Minibinder design against a Lactobacillus DUF4143 domain-containing protein

Target sequence: MNGILESLLMYEAKPYDIHGREIVRSNSKYYVVDPGLRQLLLPDYQEDYGHIIENIVYLELKRRYLNVYVGQTSKLEVDFVALNNRNETRYFQVALTTLDENVLARELRPLKEIRDSYPKYLLTMDTFNKDANYDGIQKKNILDWLLEKD

Starting binder sequence: MSSEEEEIKKEIKEYLAKLSDFFDEREEYSPDFYQALLILFRIFRKEAFEEIKNILDKEMIEEFEKEADDFEEKILEKIS

A model of the two together, with the target as the first chain:
């Protein structure tokens, strides 16, 4: 694959140590710059809504925040860590659905490991319990989140 | 009808209002944003809305599908 072409088509989300507040030397994640291009280049993933949704959330976070990383605690990954221009932090977990209690617990666990009081969000496509709050972790429907006025 | 069914109907009406008003006095977004919105909205229609259609009456389903079709058409106009 042409490395120059790949850098024009992909964003790099660097891994971020949440406790240390620093970028680390583990593997990055990559997200397609253009969501339409993603569907053309990766047609085998059309039924994998989880990856499609994760990529779209990444693109929206890049629009809203100065920096967006993949978060790490000592044991778990956090889907996204976003920093604004004042280095104020927001944390995000993304799932298609969390109506199954076991899935919900699994998605909440990385956010519960974070000890600071910065806002923490669970983004899903759920239409039920869409505004739930789990000990300070705020659930939001992704479509509602995209449609929020700035 | 049950309290669950009433909450679902309330949420659908809230979504219909959001769809109807989305383009009113909004800042223009990039074509990439509108393409992402379209992809997510189609996932919502195919996965999330389908799970609750059995609870909705025929008139609510028809109203949602009409408003959803109009919403997608408006998004497509912004992409091109």
């Amino acid at each position: 694959m042409n490395g120059i072409l790949e850098s024009l088509l992909m964003y790099e989300a660097k891994p971020y140590d949440i406790h240390g507040r620093e970028i680390v030397r583990s593997n990055s994640k990559y997200y397609v710059v253009d969501p339409g291009l993603r569907q053309l280049l990766l047609p085998d993933y059309q039924e994998d809504y989880g990856h499609i949704i994760e990529n779209i959330v990444y693109l929206e976070l890049k629009r809203r925040y100065l920096n967006v990383y993949v978060g790490q605690t000592s044991k778990l990954e956090v889907d996204f860590v976003a920093l604004n221009n004042r280095n104020e932090t927001r944390y995000f977990q993304v799932a298609l659905t969390t109506l199954d209690e076991n899935v919900l617990a699994r998605e909440l666990r990385p956010l519960k490991e974070i000890r600071d009081s910065y806002p923490k969000y669970l983004l899903t496509m759920d239409t039920f319990n869409k505004d739930a709050n789990y000990d300070g972790i705020q659930k939001k429907n992704i479509l509602d989140w995209l449609l929020e006025k700035d | 009808m049950s309290s669950e069914e009433e909450e679902i109907k309330k949420e659908i009406k809230e979504y219909l209002a959001k769809l109807s008003d989305f383009f009113d006095e909004r800042e223009e977004y990039s074509p990439d944003f509108y393409q992402a919105l379209l992809i997510l909205f189609r996932i919502f229609r195919k996965e999330a809305f389908e799970e609750i259609k059995n609870i909705l009456d025929k008139e609510m389903i028809e109203e949602f599908e009409k408003e959803a079709d109009d919403f997608e058409e408006k998004i497509l106009e912004k992409i091109s």

The site on this DUF4143 protein centred on a hydrophobic patch formed by Ile56, Ile142, Leu143, Leu146 and Leu147, bordered by Pro35, Tyr49 and charged residues including Asp34, Arg63, Asp144 and Lys149. The 80-residue binder laid its second helix across the patch, while its first helix and the following loop met the target's C-terminal end. All structures and binding outcomes here were computed, and none was measured. Each candidate was made by mutating the baseline, the best binder up to that point, and was compared with it.

1. The first candidate had tyrosine in place of Phe33, phenylalanine in place of Leu40 and asparagine in place of Glu47, all in helix 2. On the target, Phe33 had touched Leu146, Leu40 had touched Ile56, Ile142 and Leu146, and Glu47 had touched Tyr49. Predicted binding deteriorated sharply. No reliable complex emerged, so crowding at position 40 was only one possible cause.

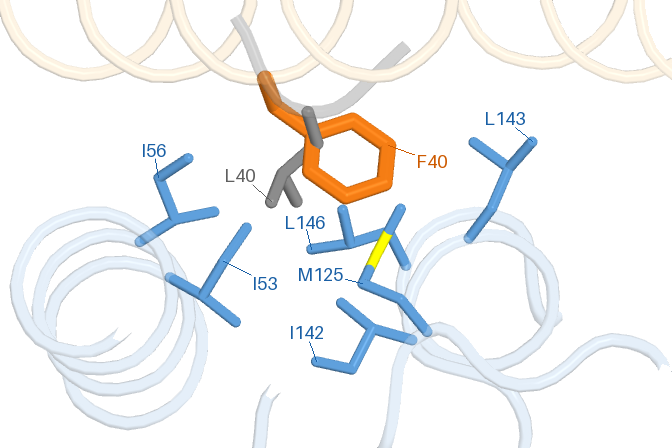
Phenylalanine (orange) in place of Leu40 (gray), with target Ile53, Ile56, Met125, Ile142, Leu143 and Leu146 in blue. In every panel, a dashed line is a polar contact in that particular model; the text goes by what most predictions agree on, which may be fewer bonds.

2. Serine went in place of Ala36, which had rested against target Pro35 and Ile56, and glutamate in place of Asp70, a helix 3 residue with no lasting target contact. The binder showed a large gain in predicted affinity and became the baseline. Ser36 touched only target Ile56, and Glu70 stayed out of contact. Location made serine the likelier contributor, but the contacts did not explain the gain.

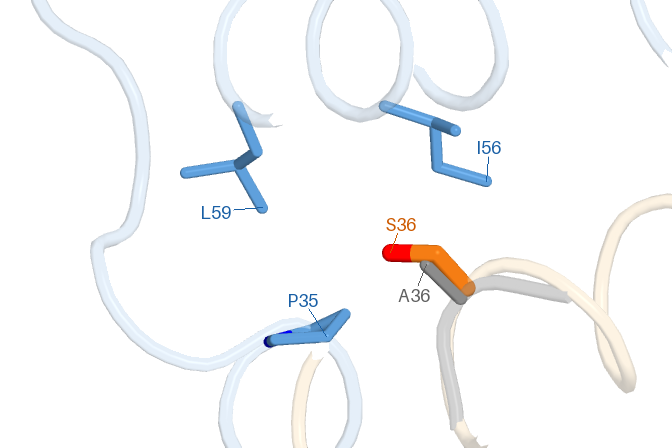
Serine in place of Ala36, with target Pro35, Ile56 and Leu59.

3. This candidate carried phenylalanine in place of Leu40, at the centre of the patch, and tryptophan in place of Phe41, which had leaned on target Leu143. In silico, it looked like a downgrade. Phe40 added target Leu143 to its contacts, Trp41 only grazed that residue, and the binder shifted. The larger rings may not have fitted the earlier arrangement.

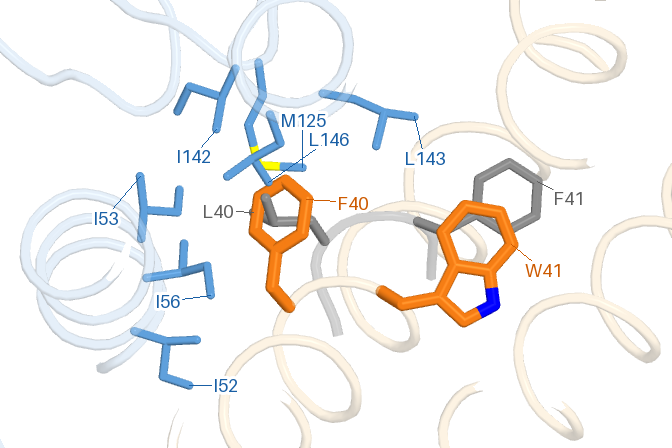
Phenylalanine in place of Leu40 and tryptophan in place of Phe41, with target Ile56, Ile142, Leu143 and Leu146.

4. Tyrosine went in place of Phe71, a helix 3 residue that had just brushed target Leu147. Computed affinity was about the same, and the baseline stood. Tyr71 made no lasting target contact, suggesting that this position was peripheral to the interface.

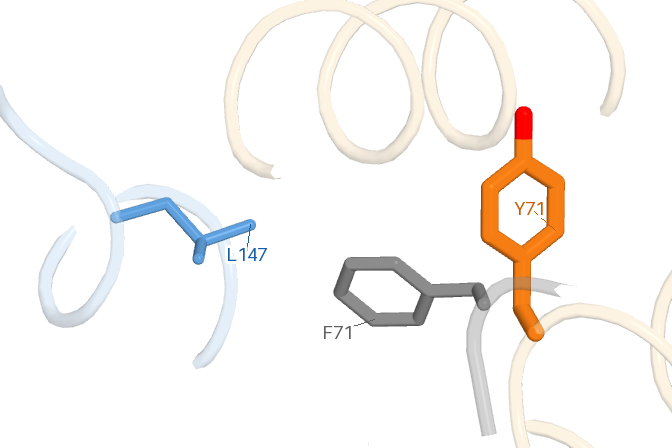
Tyrosine in place of Phe71, with target Leu147.

5. The mutations were isoleucine in place of Lys9, off the interface in helix 1, and threonine in place of Ile39, which had touched target Pro35, Gln39 and Ile56. Predicted binding held steady, and neither was kept. Ile9 remained out of contact and the smaller Thr39 retained only target Ile56, so the lost packing seemed dispensable.

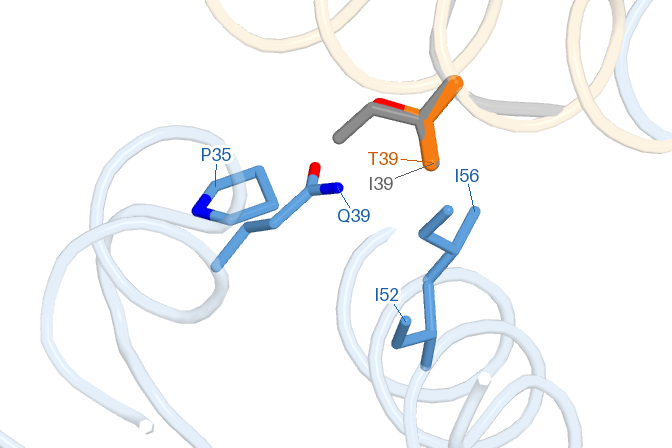
Threonine in place of Ile39, with target Pro35, Gln39, Ile52 and Ile56.

6. Arginine went in place of Lys18 and valine in place of Ser36. Lys18, in helix 1, had formed a salt bridge with target Asp144 and touched target Leu147, while Ser36 had met target Ile56. The binder showed a large loss in predicted affinity, with no dependable binding geometry. Branched, nonpolar valine may have suited position 36 poorly, though arginine could also have been responsible.

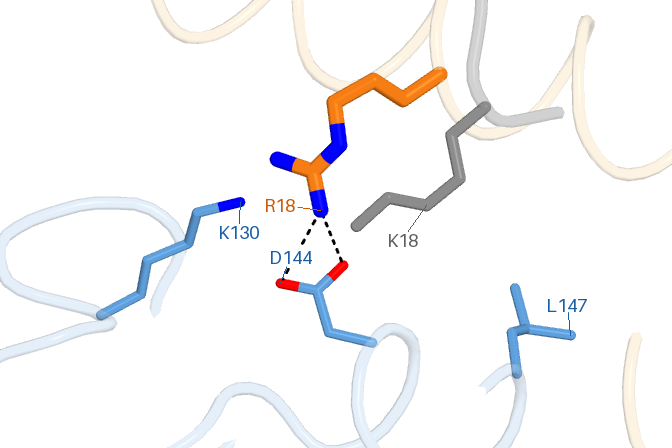
Arginine in place of Lys18, with target Lys130, Asp144 and Leu147.

7. This candidate had glutamine in place of Phe33, which had lain against target Leu146, and methionine in place of Gln35, which had covered target Pro35 and Gly36. The model rated it a downgrade. Met35 kept the same partners, while Gln33 traded target Leu146 for Arg63. Losing the aromatic ring beside the hydrophobic patch was a plausible cause.

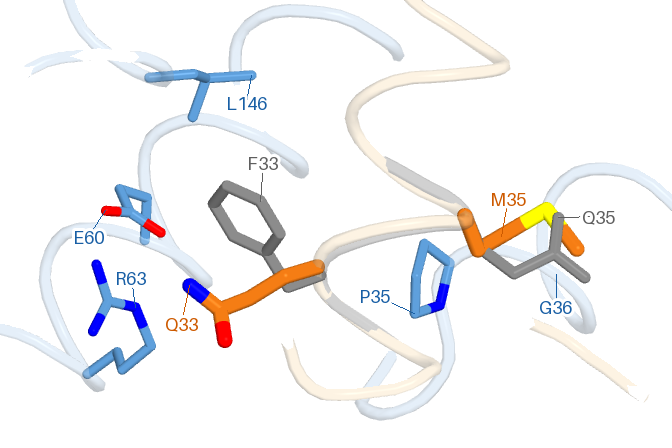
Methionine in place of Gln35 and glutamine in place of Phe33, with target Pro35, Gly36, Arg63 and Leu146.

8. Glutamine went in place of Arg26, lysine in place of Leu40 and glutamate in place of Ile43. From the loop, Arg26 had hydrogen-bonded to the backbone of target Leu147; Leu40 had occupied the central patch, and Ile43 had touched target Tyr49. Predicted affinity was far lower, and the binder could not be placed reliably. Burying charges against a nonpolar surface was probably costly, and the loop's hydrogen bond may also have been missed.

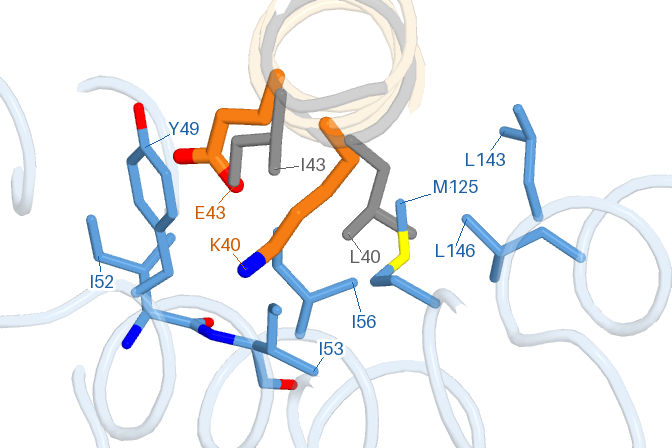
Lysine in place of Leu40 and glutamate in place of Ile43, overlaid on the earlier pose with target Tyr49, Ile56, Leu143 and Leu146.

9. Methionine went in place of Tyr15, a helix 1 residue resting on target Leu143. Predicted binding improved, and this became the baseline. Met15 kept that contact, while binder Leu19, Glu25 and Ile43 picked up target Leu147, Lys149 and Ile53, respectively, and some other contacts lapsed. A slimmer, flexible side chain may have let the helices settle more comfortably.

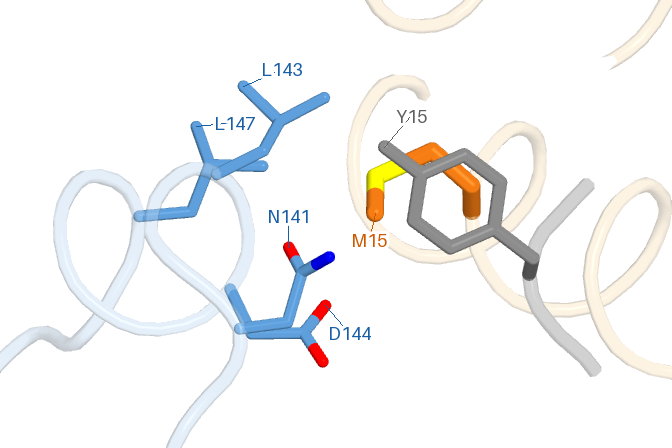
Methionine in place of Tyr15, with target Asn141, Leu143, Asp144 and Leu147.

10. Isoleucine went in place of Asp32, which had sat early in helix 2 against target Pro35 and near the like charge of target Asp34. The binder showed rough parity with the baseline in predicted affinity and was not adopted. Ile32 packed against both residues, but removing the apparent repulsion brought no clear benefit by itself.

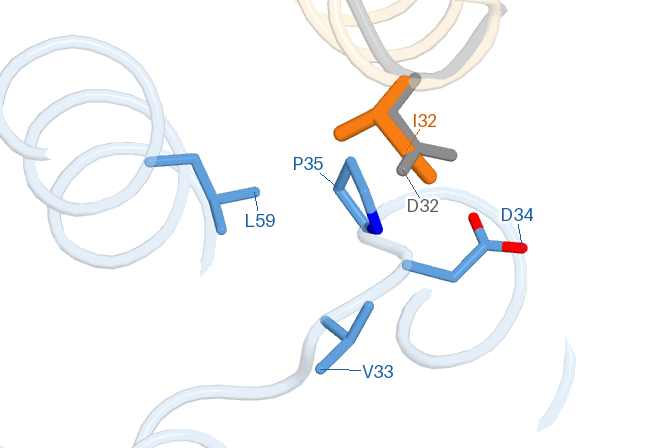
Isoleucine in place of Asp32, with target Val33, Asp34, Pro35 and Leu59.

11. This candidate combined isoleucine in place of Met15, glycine in place of Leu40 and lysine in place of Glu51. Met15 had touched target Leu143, Leu40 had spanned the central patch, and Glu51 had skimmed target Thr127. In silico, it looked like a severe downgrade, yielding no trustworthy complex. Glycine removes side-chain packing and weakens helices, which made it the leading suspect.

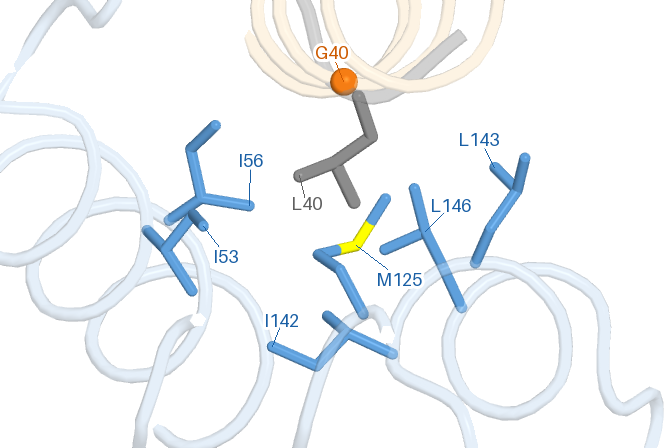
Glycine in place of Leu40, overlaid on the earlier pose with target Ile56, Ile142, Leu143 and Leu146.

12. Isoleucine in place of Asp32 was combined with tyrosine in place of both Phe33 and Phe44. On the target, Asp32 had adjoined Asp34 and Pro35, Phe33 had touched Arg63 and Leu146, and Phe44 had touched Thr127 and Leu143. Computed affinity was higher, and all three mutations entered the baseline. Tyr33 packed against target Glu60 and Arg63 and hydrogen-bonded to the backbone of target Leu146. Ile32 lay on target Asp34 and Pro35, and Tyr44 kept the old partners. The new hydrogen bond may have helped, although neither tyrosine was tested alone.

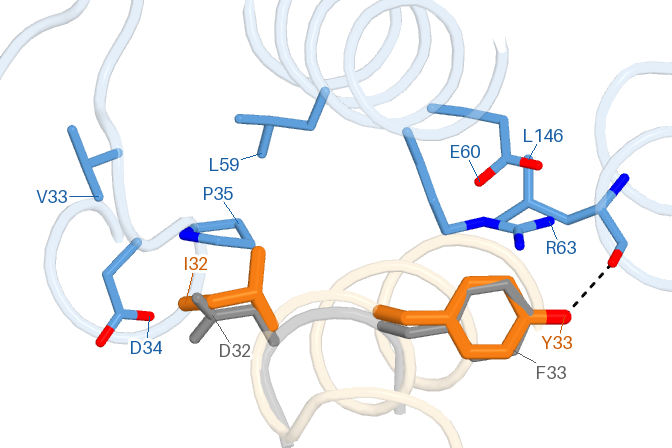
Tyrosine in place of Phe33 and isoleucine in place of Asp32, with target Asp34, Pro35, Glu60, Arg63 and Leu146.

13. Glutamate went in place of Arg26, which had hydrogen-bonded to the target backbone at Leu147 and Glu148, and aspartate in place of Ser36, beside target Ile56. Predicted binding held steady, leaving the baseline unchanged. Glu26 lost touch with the target, while Asp36 kept its packing and formed a salt bridge with target Arg38. A loss and a gain may have cancelled.

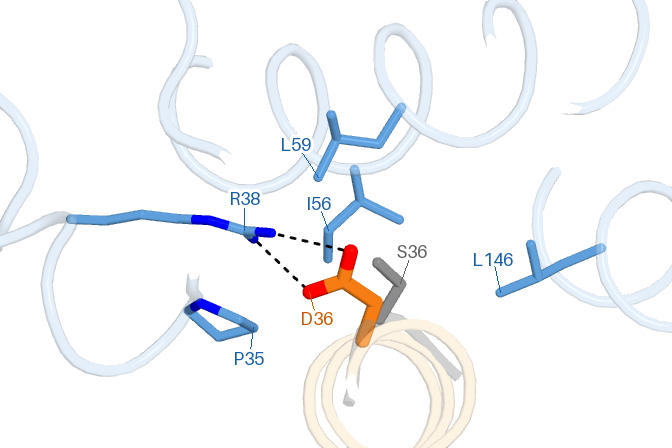
Aspartate in place of Ser36, with target Pro35, Arg38 and Ile56.

14. The mutations were valine in place of Ile32, which had touched target Asp34 and Pro35, and glutamine in place of Ile39, which had touched target Pro35 and Ile56. The binder roughly matched the baseline in modelled affinity and was not kept. Val32 retained target Asp34, and binder Gln39 left target Ile56 but hydrogen-bonded to the target backbone at Pro35, perhaps offsetting the lost packing.

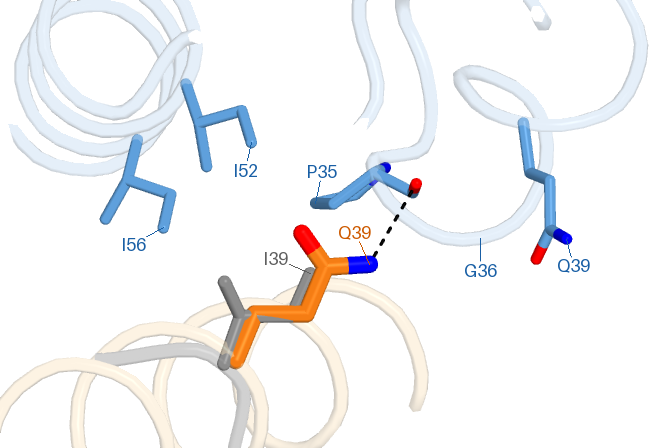
Glutamine in place of Ile39, with target Pro35, Gly36, Gln39 and Ile56.

15. Glycine went in place of Tyr33, which had linked target Glu60, Arg63 and the Leu146 backbone. The calculation indicated a major downgrade. Gly33 made no lasting contact, and binder Lys18, Asp24 and Arg26 also lost interactions. This single mutation suggested that the ring anchored its side of the interface, though glycine may also have loosened the helix.

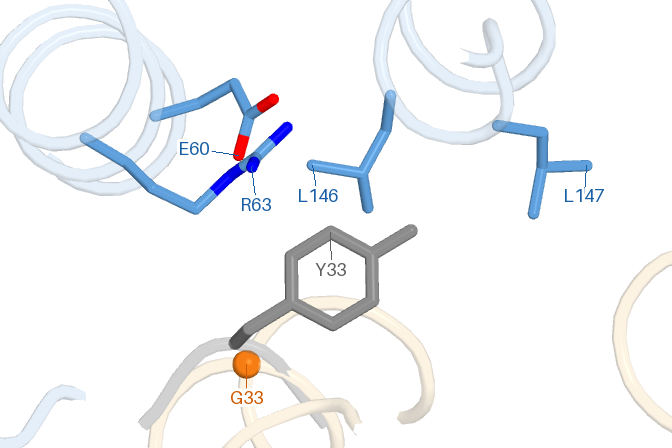
Glycine in place of Tyr33, with target Glu60, Arg63, Leu146 and Leu147.

16. This candidate had valine in place of Lys18, the salt-bridge partner of target Asp144, and tryptophan in place of Glu47, which had hydrogen-bonded to target Tyr49. Expected affinity was far lower, and no convincing complex was found. Neither new side chain carried the original charge, so the loss of either polar pairing could have contributed.

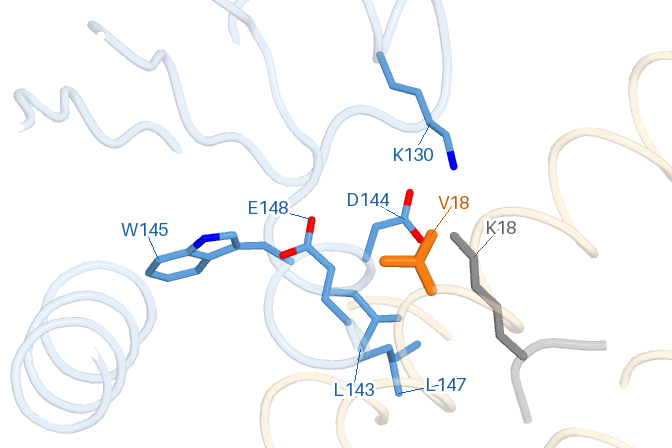
Valine in place of Lys18, overlaid on the earlier pose with target Lys130, Asp144 and Leu147.

17. In helix 1, phenylalanine went in place of Glu7, which had no regular target partner, and leucine in place of Met15, which had touched target Leu143 and Leu147. Predicted binding stayed about level, and the baseline was retained. Phe7 reached target Phe128, while Leu15 kept only target Leu143. The packing changes may have balanced, or each may have mattered little.

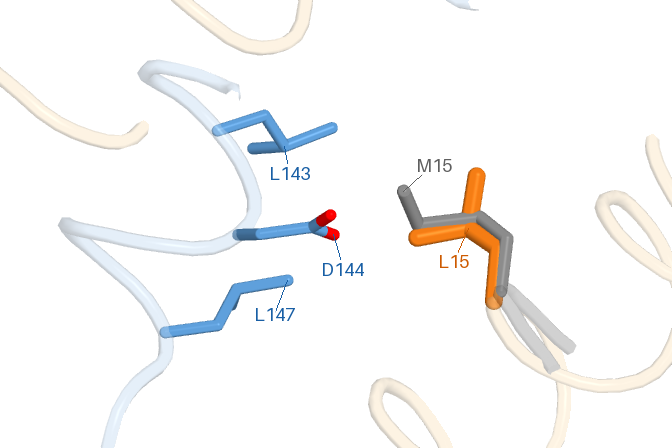
Leucine in place of Met15, with target Leu143, Asp144 and Leu147.

18. Valine went in place of Leu37, which had pressed against target Leu146 and Leu147, and serine in place of Ile43, which had met target Tyr49. The binder showed a steep loss in predicted affinity and had no reliable placement. Both mutations shortened side chains on helix 2, probably stripping away too much hydrophobic surface.

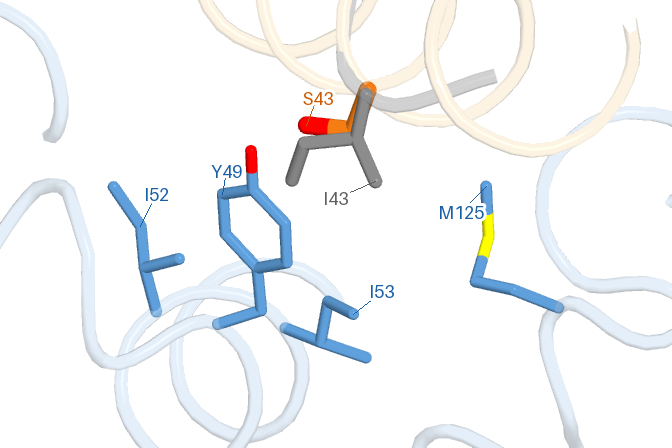
Serine in place of Ile43, overlaid on the earlier pose with target Tyr49, Ile52, Ile53 and Met125.

19. Tryptophan went in place of Tyr29, a loop residue lying on target Arg63, and tyrosine in place of Ser36, next to target Ile56. In silico, this looked like a large downgrade. Tyr36 reached target Pro35, Ile56 and Leu59, but Trp29 only grazed target Leu146, and binder Asp24 and Arg26 lost their hydrogen bonds to the target. Extra bulk at either position may have displaced the loop.

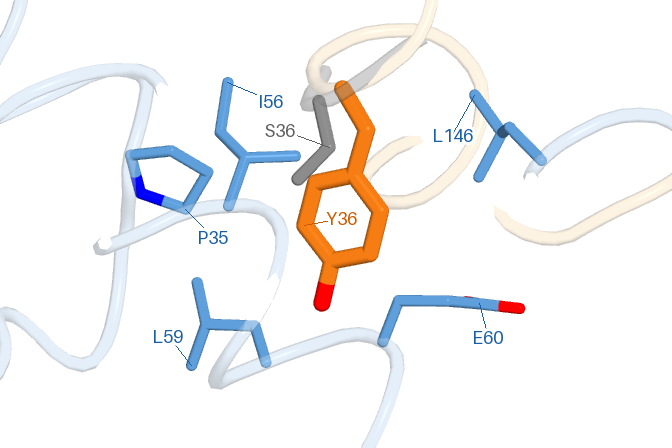
Tyrosine in place of Ser36, with target Pro35, Ile56 and Leu59.

The best design was candidate 12, which was predicted to bind far better than the starting binder. It carried Ser36 and Glu70 from candidate 2, Met15 from candidate 9, and its own Ile32, Tyr33 and Tyr44.

Final binder sequence: MSSEEEEIKKEIKEMLAKLSDFFDEREEYSPIYYQSLLILFRIYRKEAFEEIKNILDKEMIEEFEKEADEFEEKILEKIS

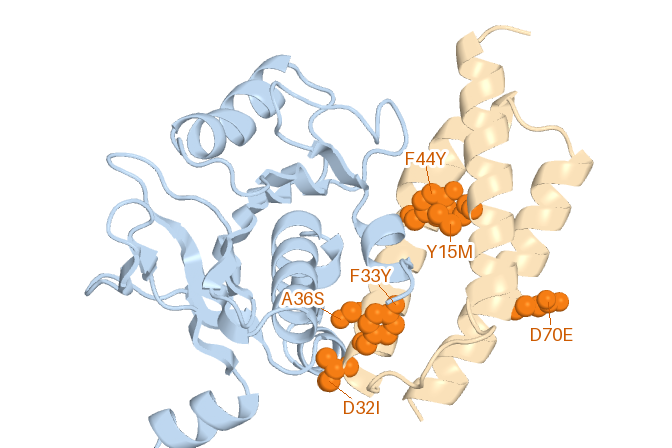
The final complex, with the target in pale blue, the binder in pale orange and side chains that differ from the start as orange spheres.

Overall, the predictions favored a helix presenting medium-sized aliphatic side chains to the target's hydrophobic surface: binder Leu40 at the centre, Leu37 against target Leu146 and Leu147, and Ile43 against target Tyr49. Every candidate that enlarged, shortened or charged this set fared worse, although each carried several mutations. Alongside them, binder Phe41 and Tyr44 covered target Leu143.

At binder position 33 the predictions favored an aromatic ring, with tyrosine also able to bond to the target backbone. At position 15 they preferred methionine to tyrosine, the only gain traced to a single mutation. Position 36 appeared to suit a small polar residue such as serine, and the results were consistent with keeping binder Lys18 opposite target Asp144 and binder Glu47 beside target Tyr49. Binder positions 32, 39 and 71 tolerated the replacements tried. The predictions argued against glycine in the contact helix, charges on the hydrophobic patch and, more tentatively, branched nonpolar or bulky side chains at position 36.